The target is Prp, a ribosomal processing cysteine protease from Veillonellaceae. The site where the binder is modelled combines a helical surface with neighbouring strands and loops, and offers both hydrophobic side chains and hydrogen-bonding groups.

Target sequence: MITVETWSKPEAFISKFRITGHAEAEDEQLGYDLVCASVSSIALTAAFGIKNVLHKQGVYKSDSGYLLVDLGKESDSYTEVIIQTMLNGLTEVQKQFPERIIMKNHRR

The binder is a nanobody, with binding loops CDR1, CDR2 and CDR3. Its starting sequence: EVQLVESGGGLVQAGGSLRLSCAASGSISGDFDMGWYRQAPGKQRVVVASIDIFGTTYYSNSVKGRFTISRDNAKNTVYLQMNSLKPEDTAVYYCWLKDLFGGSYWGQGTQVTVSS

Predicted starting complex, target first:
Amino acid sequence: MITVETWSKPEAFISKFRITGHAEAEDEQLGYDLVCASVSSIALTAAFGIKNVLHKQGVYKSDSGYLLVDLGKESDSYTEVIIQTMLNGLTEVQKQFPERIIMKNHRR
Amino acid sequence: EVQLVESGGGLVQAGGSLRLSCAASGSISGDFDMGWYRQAPGKQRVVVASIDIFGTTYYSNSVKGRFTISRDNAKNTVYLQMNSLKPEDTAVYYCWLKDLFGGSYWGQGTQVTVSS
């Protein structure tokens, strides 16, 4: 199970996202690899887009089953476009593997 | 399947230097964290250093300031530059790879022996 979480204040851009967990599949070579590869590619494209193309400062961390991007006050309309594009891509993966991905939106 | 091959170990005098390399090959599904563990005779395997997908490094207290981890993403290779080596650094050094949302893999190990 992979969990995708976002954080935003009301009327504000997403300032943080976190992706945790591992894909669960009965067929390790086909189903497991496809979900892992898809989520990794989409999420890291977004993270590197924010870090290396927009040059945003922030917390960028990875570990086994863990990816965090926390922009704090660095979020803006450009980071929002990247993050919403990432969420659209992850939603498309979720449509194909609905039991593998959960999406949570934290608003304060 | 992922294969990890360590190299660069050997025998060195105290105060000397070695550079370990670990090349990853096979069916790597994406980006990954890489690092090094070591196991001294009769001891448990312990962390030495790691480098995450974003290039952030971690070092155990026993090696800080003496060891430097780096990676070459084009070659899927991690390096461990070991300077100011001490006899207590004598161990088998294992590289590891953690696929972000996939599996973890370990190499076969390379022996490092530091003589006084």
């Amino acid at each position: 199970m992979i969990t995708v979480e976002t954080w935003s204040k009301p009327e504000a851009f997403i300032s943080k996202f976190r992706i945790t967990g591992h894909a669960e599949a009965e067929d390790e070579q086909l189903g497991y690899d496809l979900v892992c590869a898809s989520v990794s590619s989409i999420a890291l494209t977004a993270a590197f887009g924010i870090k290396n193309v927009l040059h945003k400062q922030g917390v960028y961390k990875s570990d086994s089953g863990y990816l965090l991007v926390d922009l704090g006050k660095e979020s803006d309309s450009y980071t929002e476009v990247i993050i919403q594009t990432m969420l659209n891509g992850l939603t498309e993966v979720q449509k194909q593997f609905p039991e593998r991905i959960i999406m949570k939106n934290h608003r304060r | 399947e992922v294969q990890l091959v360590e190299s660069g170990g050997g025998l060195v005098q105290a105060g000397g230097s070695l550079r370990l390399s670990c090349a990853a090959s096979g069916s790597i599904s994406g980006d990954f964290d890489m690092g090094w563990y070591r196991q001294a005779p009769g001891k448990q395997r312990v962390v030495v250093a790691s480098i995450d997908i974003f290039g952030t490094t971690y070092y155990s207290n026993s090696v800080k300031g003496r060891f430097t981890i780096s990676r070459d993403n084009a070659k899927n290779t991690v390096y461990l530059q070991m300077n100011s080596l001490k006899p207590e650094d004598t161990a088998v050094y294992y590289c590891w790879l953690k696929d972000l949302f996939g599996g973890s893999y370990w190499g076969q190990g390379t022996q490092v022996t530091v003589s006084s």

Residues are numbered sequentially along each chain, not by an antibody scheme. All structures and binding effects here are predicted by computer, not measured in a laboratory. Each step makes substitutions in the working design, the best binder so far, and is compared with it.

## Step 1: Asp33 and Ile53

Problem: Binder Asp33, in CDR1, hydrogen-bonds to target Ser62. Ile53, in CDR2, lies against target Leu44 and Phe48 and bonds to Ser62 through its backbone. What happens to predicted binding with Asp33→Val and Ile53→Pro?

Solution: It decreases, and no reliable pose emerges. Valine has no polar side chain and proline no backbone NH, so either could weaken the hold on Ser62.

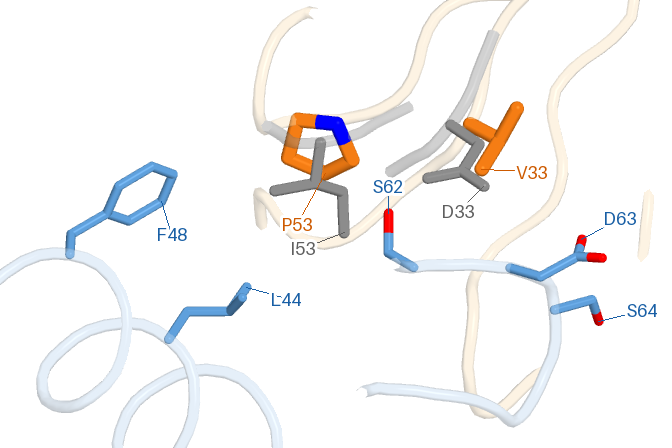
Asp33→Val and Ile53→Pro on the earlier pose near target Leu44, Phe48 and Ser62, with old side chains gray, new ones orange and target residues blue. Each close-up shows one of several predicted models, with close polar atoms joined by dashes; only those that persist from model to model count as bonds in the text.

## Step 2: Ile53 and Leu100

Problem: Like Ile53, binder Leu100 in CDR3 touches target Leu44. It also meets Leu67 and shares a backbone hydrogen bond with Gly65. Is binding predicted to improve with Ile53→Lys and Leu100→Tyr?

Solution: No, it worsens, and the placement is uncertain. A charge or a bulky ring may fit poorly beside Leu44, but the pair cannot be separated.

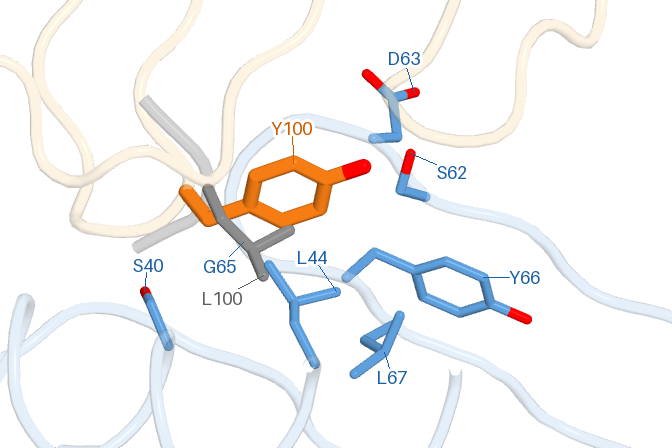
Leu100→Tyr on the earlier pose, near target Ser40, Leu44 and Leu67.

## Step 3: Asp33 and Phe54

Problem: Binder Phe54, in CDR2, spans target Ala47 and Phe48 on a helix and Tyr60, Lys61, Ser62 and Leu67 on strands. Asp33 bonds to Ser62. Do Asp33→Tyr and Phe54→Ile leave predicted affinity intact?

Solution: No, it drops, with no dependable pose. Isoleucine may cover too little of that surface, or tyrosine may crowd Ser62.

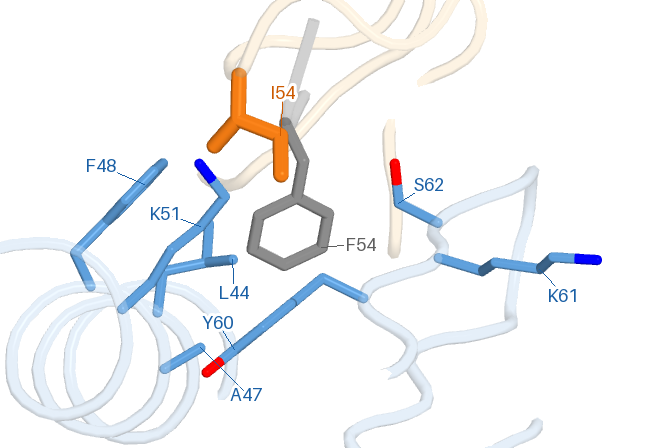
Phe54→Ile on the earlier pose, near target Ala47, Phe48 and Tyr60.

## Step 4: Asp33 and Asp52

Problem: Binder Asp33 and the CDR2 residue Asp52 both hydrogen-bond to target Ser62, the latter to its backbone. How do Asp33→Leu and Asp52→Pro change modelled binding?

Solution: They erode it, leaving the binder's position unsettled. Neither new side chain can form a hydrogen bond, a likely cost, and proline may also distort the loop.

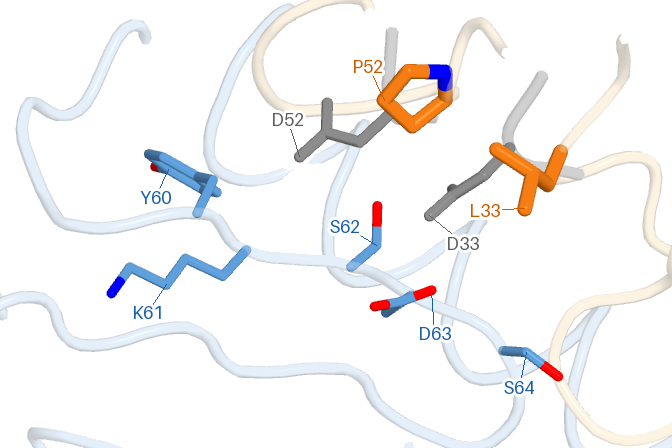
Asp33→Leu and Asp52→Pro near target Lys61, Ser62 and Asp63.

## Step 5: Phe54

Problem: The ring of binder Phe54 rests among target Ala47, Phe48, Tyr60 and Leu67. Is Phe54→Arg worth synthesizing for tighter binding?

Solution: No, it is predicted to bind worse, without a trustworthy pose. A flexible, charged side chain probably suits these largely hydrophobic neighbours poorly.

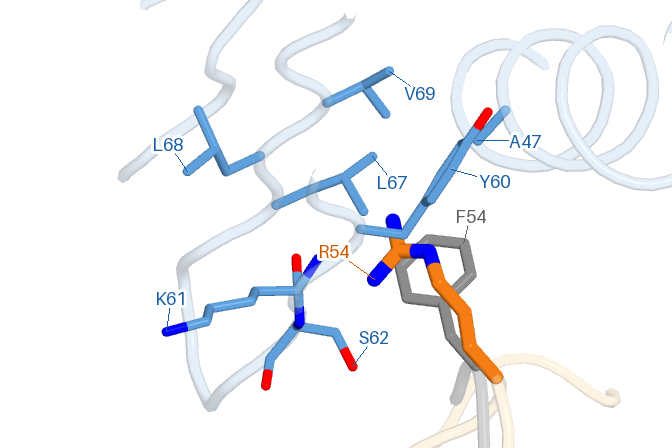
Phe54→Arg on the earlier pose, near target Ala47, Tyr60 and Leu67.

## Step 6: Asp99

Problem: Binder Asp99, in CDR3, has no lasting contact with the target. What happens to predicted binding with Asp99→His?

Solution: It increases, and His99 joins the working design. The histidine only grazes target Ser64, which does not explain the gain. Removing a negative charge or changing the loop's preferred shape might help.

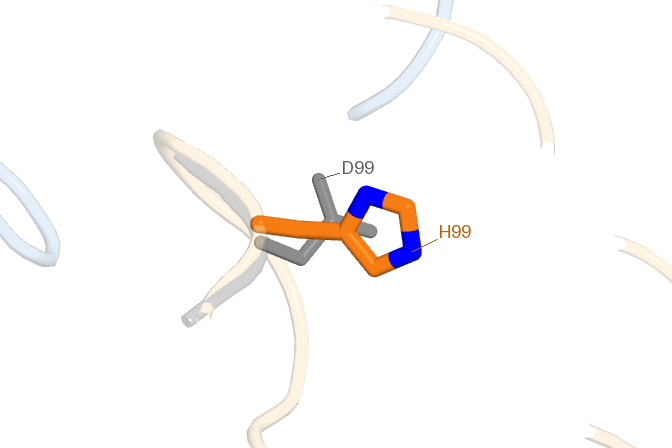
Asp99→His, with no target residue close enough to be drawn.

## Step 7: Phe101

Problem: Binder Phe101, in CDR3, nestles among target Ile19, Thr20, Cys36, Val39, Ser40 and Gly65. Is the binder predicted to bind better with Phe101→Arg?

Solution: No, far worse, and no clear pose remains. Burying a charge in this mostly nonpolar pocket is probably costly.

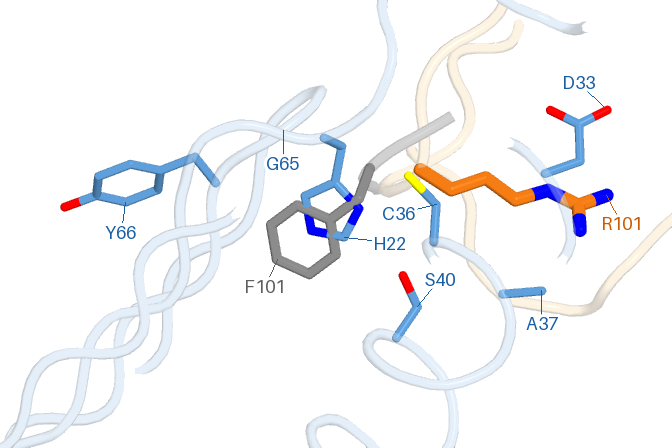
Phe101→Arg near target Cys36, Ser40 and Gly65.

## Step 8: Phe54

Problem: Binder Phe54 bridges the target's Ala47 and Phe48 and the strand bearing Tyr60. Does the uncharged substitution Phe54→Gln leave predicted affinity intact?

Solution: No, it drops sharply, and the pose is unreliable. So arginine's charge is unlikely to be the whole story: the broad hydrophobic ring itself seems to matter.

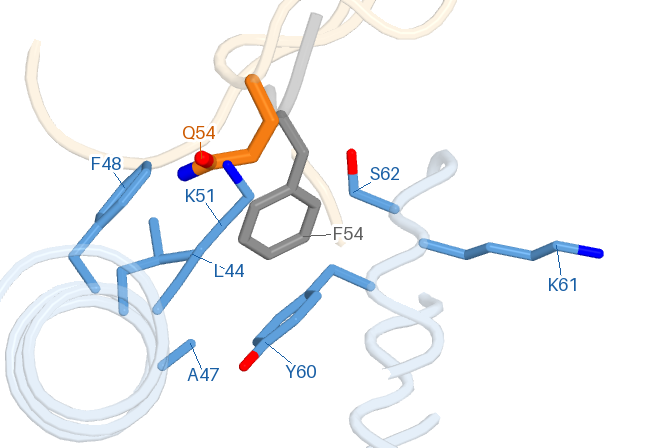
Phe54→Gln on the earlier pose, near target Ala47, Phe48 and Tyr60.

## Step 9: Asp33

Problem: Binder Asp33 bonds to target Ser62 but sits close to the like charge of target Asp63. How does Asp33→Arg change modelled binding?

Solution: It erodes it severely, with no settled placement. An opposite charge looks attractive, but the short aspartate's bond to Ser62 apparently matters more. The earlier valine, tyrosine and leucine variants are consistent with this.

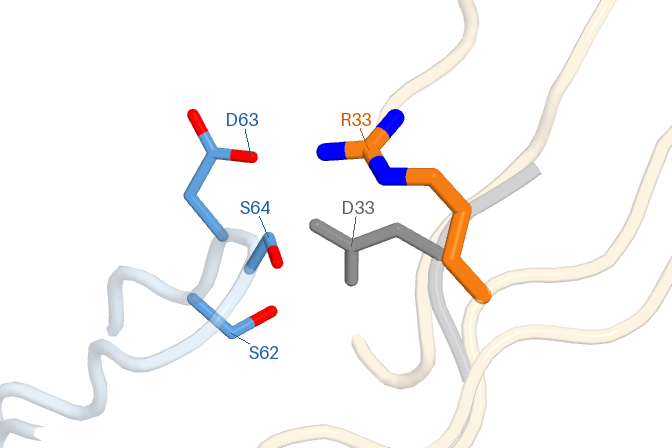
Asp33→Arg near target Ser62, Asp63 and Ser64.

## Step 10: Phe54

Problem: Binder Phe54 reaches from target Phe48 across to Leu67. Is Phe54→Thr worth synthesizing for tighter binding?

Solution: No, it is expected to bind far worse, and its pose is uncertain. Threonine is probably too short and polar to fill the space between helix and strands.

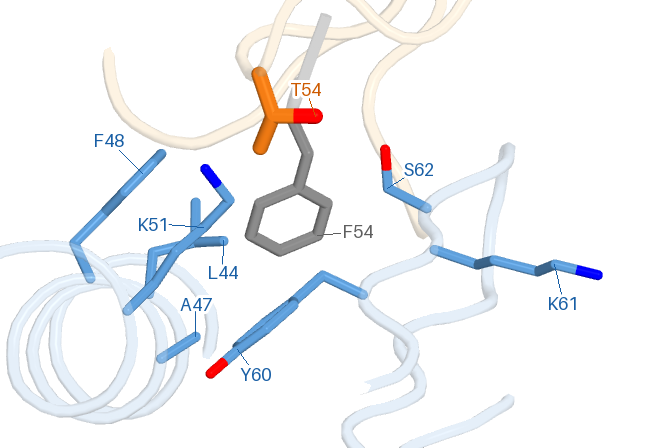
Phe54→Thr on the earlier pose, near target Ala47, Phe48 and Tyr60.

## Step 11: Leu100

Problem: Binder Leu100 sits against target Leu44 and Leu67, its backbone bonded to Gly65. What happens to predicted binding with Leu100→Arg?

Solution: It decreases steeply, and the binder cannot be placed reliably. The target's leucines offer no partner for a charge and likely prefer a compact hydrocarbon.

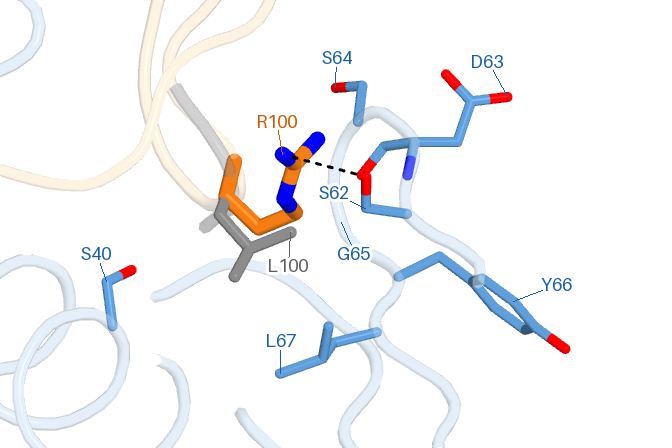
Leu100→Arg near target Ser40, Gly65 and Leu67.

## Step 12: Lys98

Problem: Binder Lys98, in CDR3, now only brushes target Ser64. Is binding predicted to be better with Lys98→Ile?

Solution: No, much worse, with no dependable pose. So light a contact does not explain the loss. A branched, nonpolar side chain may disturb the loop or sit badly beside the serine.

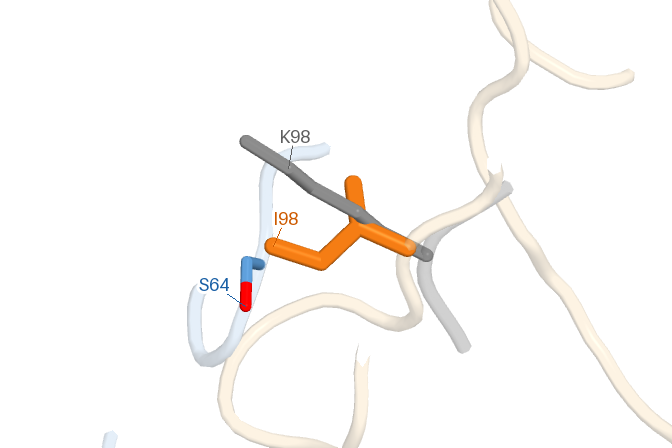
Lys98→Ile on the earlier pose, near target Ser64.

## Step 13: Lys98

Problem: Binder Lys98 still makes only its glancing contact with target Ser64. Does Lys98→Ser leave predicted affinity intact?

Solution: Affinity is actually predicted to increase, so Ser98 joins His99 in the working design. It hydrogen-bonds to Ser64, suggesting that a short polar group suits this spot. Binder Asp33 also gains contact with target Asp63, and binder His99 with target Tyr32, while binder Phe101 trades target Thr20 for Tyr66.

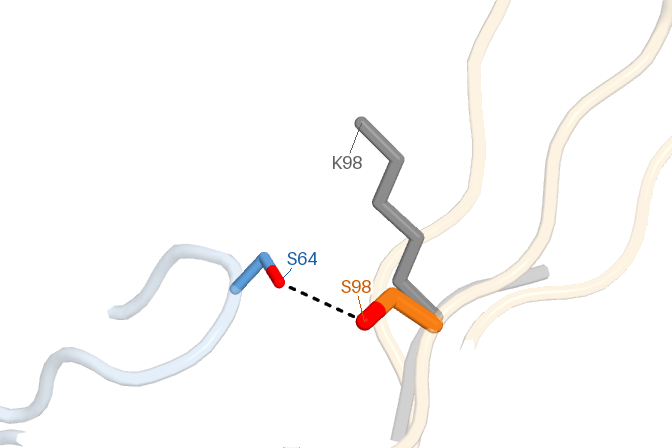
Lys98→Ser beside target Ser64.

## Step 14: Leu100

Problem: Binder Leu100 meets target Leu44 and Leu67 with its side chain, and Gly65 with its backbone. How does Leu100→Gly change modelled binding?

Solution: It erodes it heavily, and no clear pose is found. Glycine could still make the backbone bond, so the lost hydrophobic packing or a floppier loop is the likely cause.

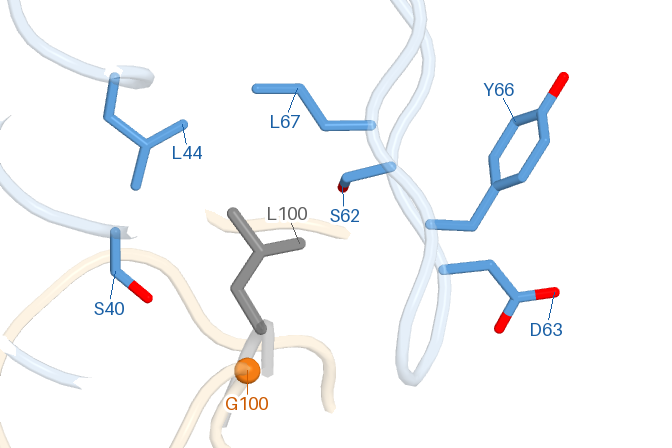
Leu100→Gly on the earlier pose, near target Ser40, Leu44 and Leu67.

## Step 15: Ile53

Problem: Binder Ile53 covers target Leu44 and Phe48 and bonds through its backbone to Ser62. Is Ile53→Gln worth synthesizing for tighter binding?

Solution: No, predicted binding is far weaker and the placement doubtful. A polar amide probably makes a poor cover for this greasy helix face.

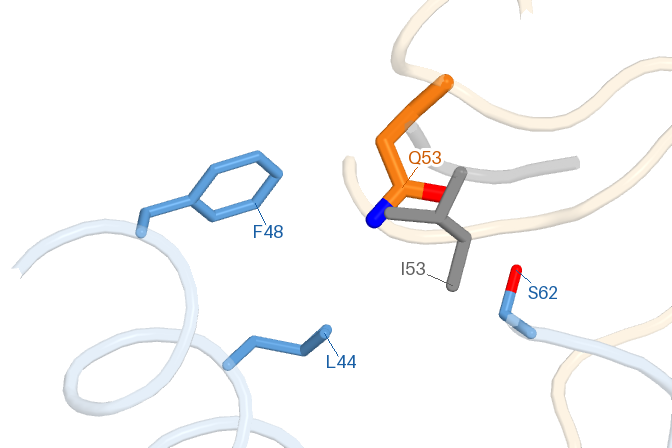
Ile53→Gln on the earlier pose, near target Leu44, Phe48 and Ser62.

## Step 16: Phe101

Problem: Binder Phe101 now contacts target Ile2, Ile19, Cys36, Val39, Ser40, Gly65 and Tyr66, with a backbone bond to Ala23. What happens to predicted binding with Phe101→Gln?

Solution: It falls sharply, with no reliable pose. As with arginine, a polar chain seems unable to replace the ring in this pocket.

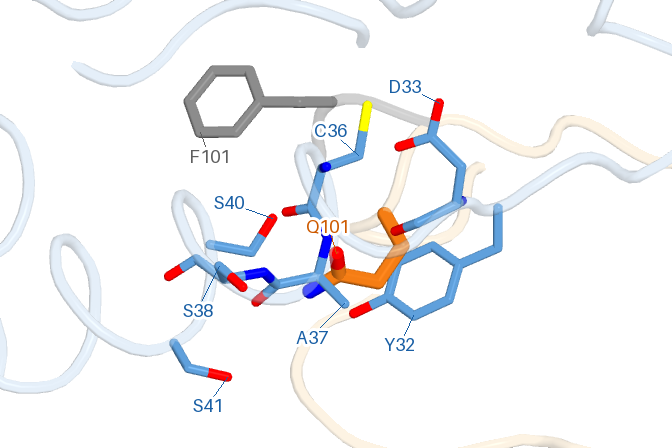
Phe101→Gln on the earlier pose, near target Cys36, Ala37 and Ser40.

## Step 17: Phe54 and Phe101

Problem: Binder Phe54 lies by target Phe48 and Tyr60, and binder Phe101 by target Ile19 and Val39. Is binding predicted to be better with Phe54→Trp and Phe101→Tyr?

Solution: No, far worse, and the pose is unresolved. Staying aromatic is not enough. Tryptophan's bulk or tyrosine's hydroxyl may not fit, though this step cannot say which.

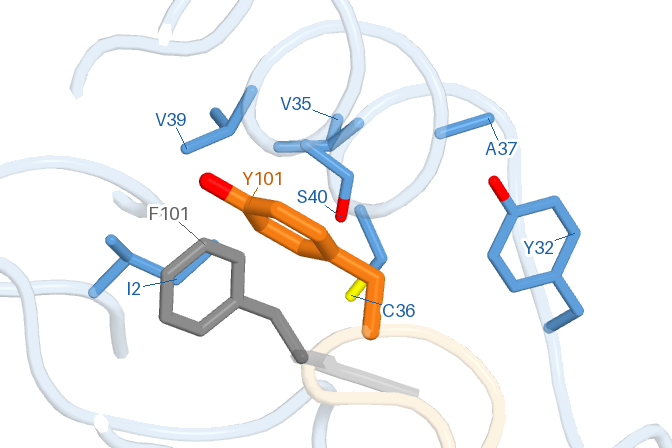
Phe101→Tyr on the earlier pose, near target Ile2, Cys36 and Val39.

## Step 18: Gly102

Problem: Binder Gly102, in CDR3, hydrogen-bonds through its backbone to target His22. Does Gly102→Glu leave predicted affinity intact?

Solution: No, it drops greatly, without a trustworthy placement. A negative charge may be unwelcome here, perhaps because the target's own Asp33 is nearby.

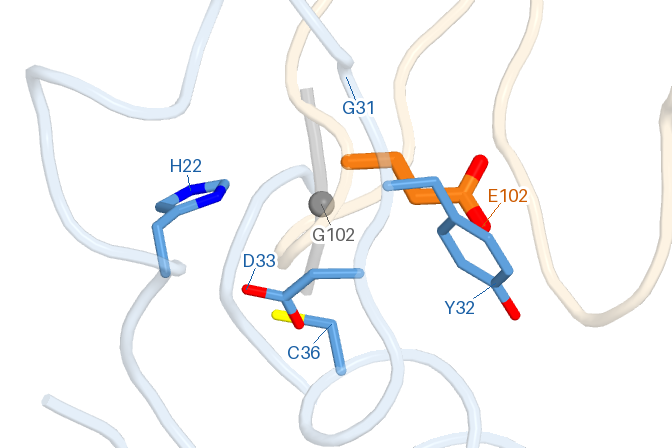
Gly102→Glu on the earlier pose, near target His22, Tyr32 and Asp33.

## Step 19: Met34 and Gly102

Problem: Binder Met34, in CDR1, makes no consistent target contact, while Gly102 has its backbone bond to target His22. How do Met34→Thr and Gly102→Met change modelled binding?

Solution: They boost it, and both enter the working design. Thr34 stays off the target, while Met102 settles against target Tyr32, Cys36 and Ala37. That nonpolar packing plausibly helps, but neither substitution is tested alone.

Elsewhere, binder Asp31 shifts from target Leu44 to Phe48, binder Phe54 reaches target Lys51, and binder Ser98 packs closer to target Ser64. Binder His99 loses target Tyr32, and binder Asp33 loses a bond to the backbone of target Asp63.

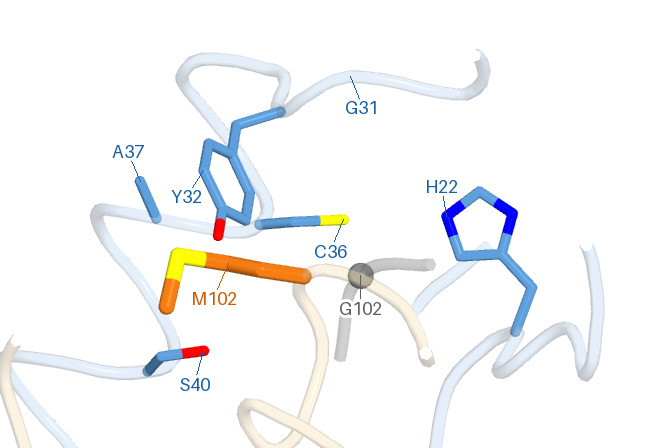
Gly102→Met near target Tyr32, Cys36 and Ala37.

## What the target wants

The best design carries Met34→Thr, Lys98→Ser, Asp99→His and Gly102→Met. It is predicted to bind far better than the start, with moderate confidence in the modelled interface.

Final sequence: EVQLVESGGGLVQAGGSLRLSCAASGSISGDFDTGWYRQAPGKQRVVVASIDIFGTTYYSNSVKGRFTISRDNAKNTVYLQMNSLKPEDTAVYYCWLSHLFMGSYWGQGTQVTVSS

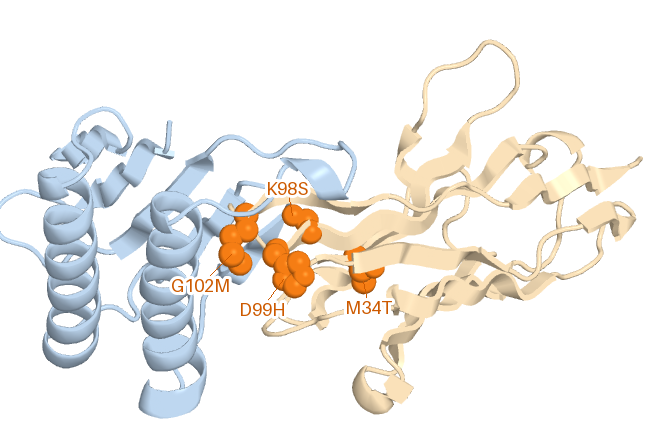
The final complex, with the target pale blue, the binder pale orange and the changed side chains as orange spheres.

The predictions favor two hydrophobic anchors. In CDR2, binder Ile53 and Phe54 cover the target surface around Leu44, Phe48 and Tyr60. In CDR3, binder Leu100 meets target Ser40 and Leu44, and binder Phe101 fills the pocket by target Ile19, Cys36 and Val39. Methionine at binder position 102 extends this patch to target Tyr32 and Ala37, though its benefit is seen only alongside Thr34.

Short polar side chains are favored opposite the target's serines: binder Asp33 and Asp52 at Ser62, and binder Ser98 at Ser64. Histidine is preferred to aspartate at binder position 99, for reasons the contacts leave unclear. Binder Ser104 and Tyr105 also bond to target Ser64 and Tyr32, respectively, but are never varied.

The predictions argue against charged or polar replacements in the anchors, shrinking Phe54 or Leu100, and enlarging both phenylalanines together. They also disfavor isoleucine at binder position 98, glutamate at 102, and giving up binder Asp33, even for a positive charge beside target Asp63.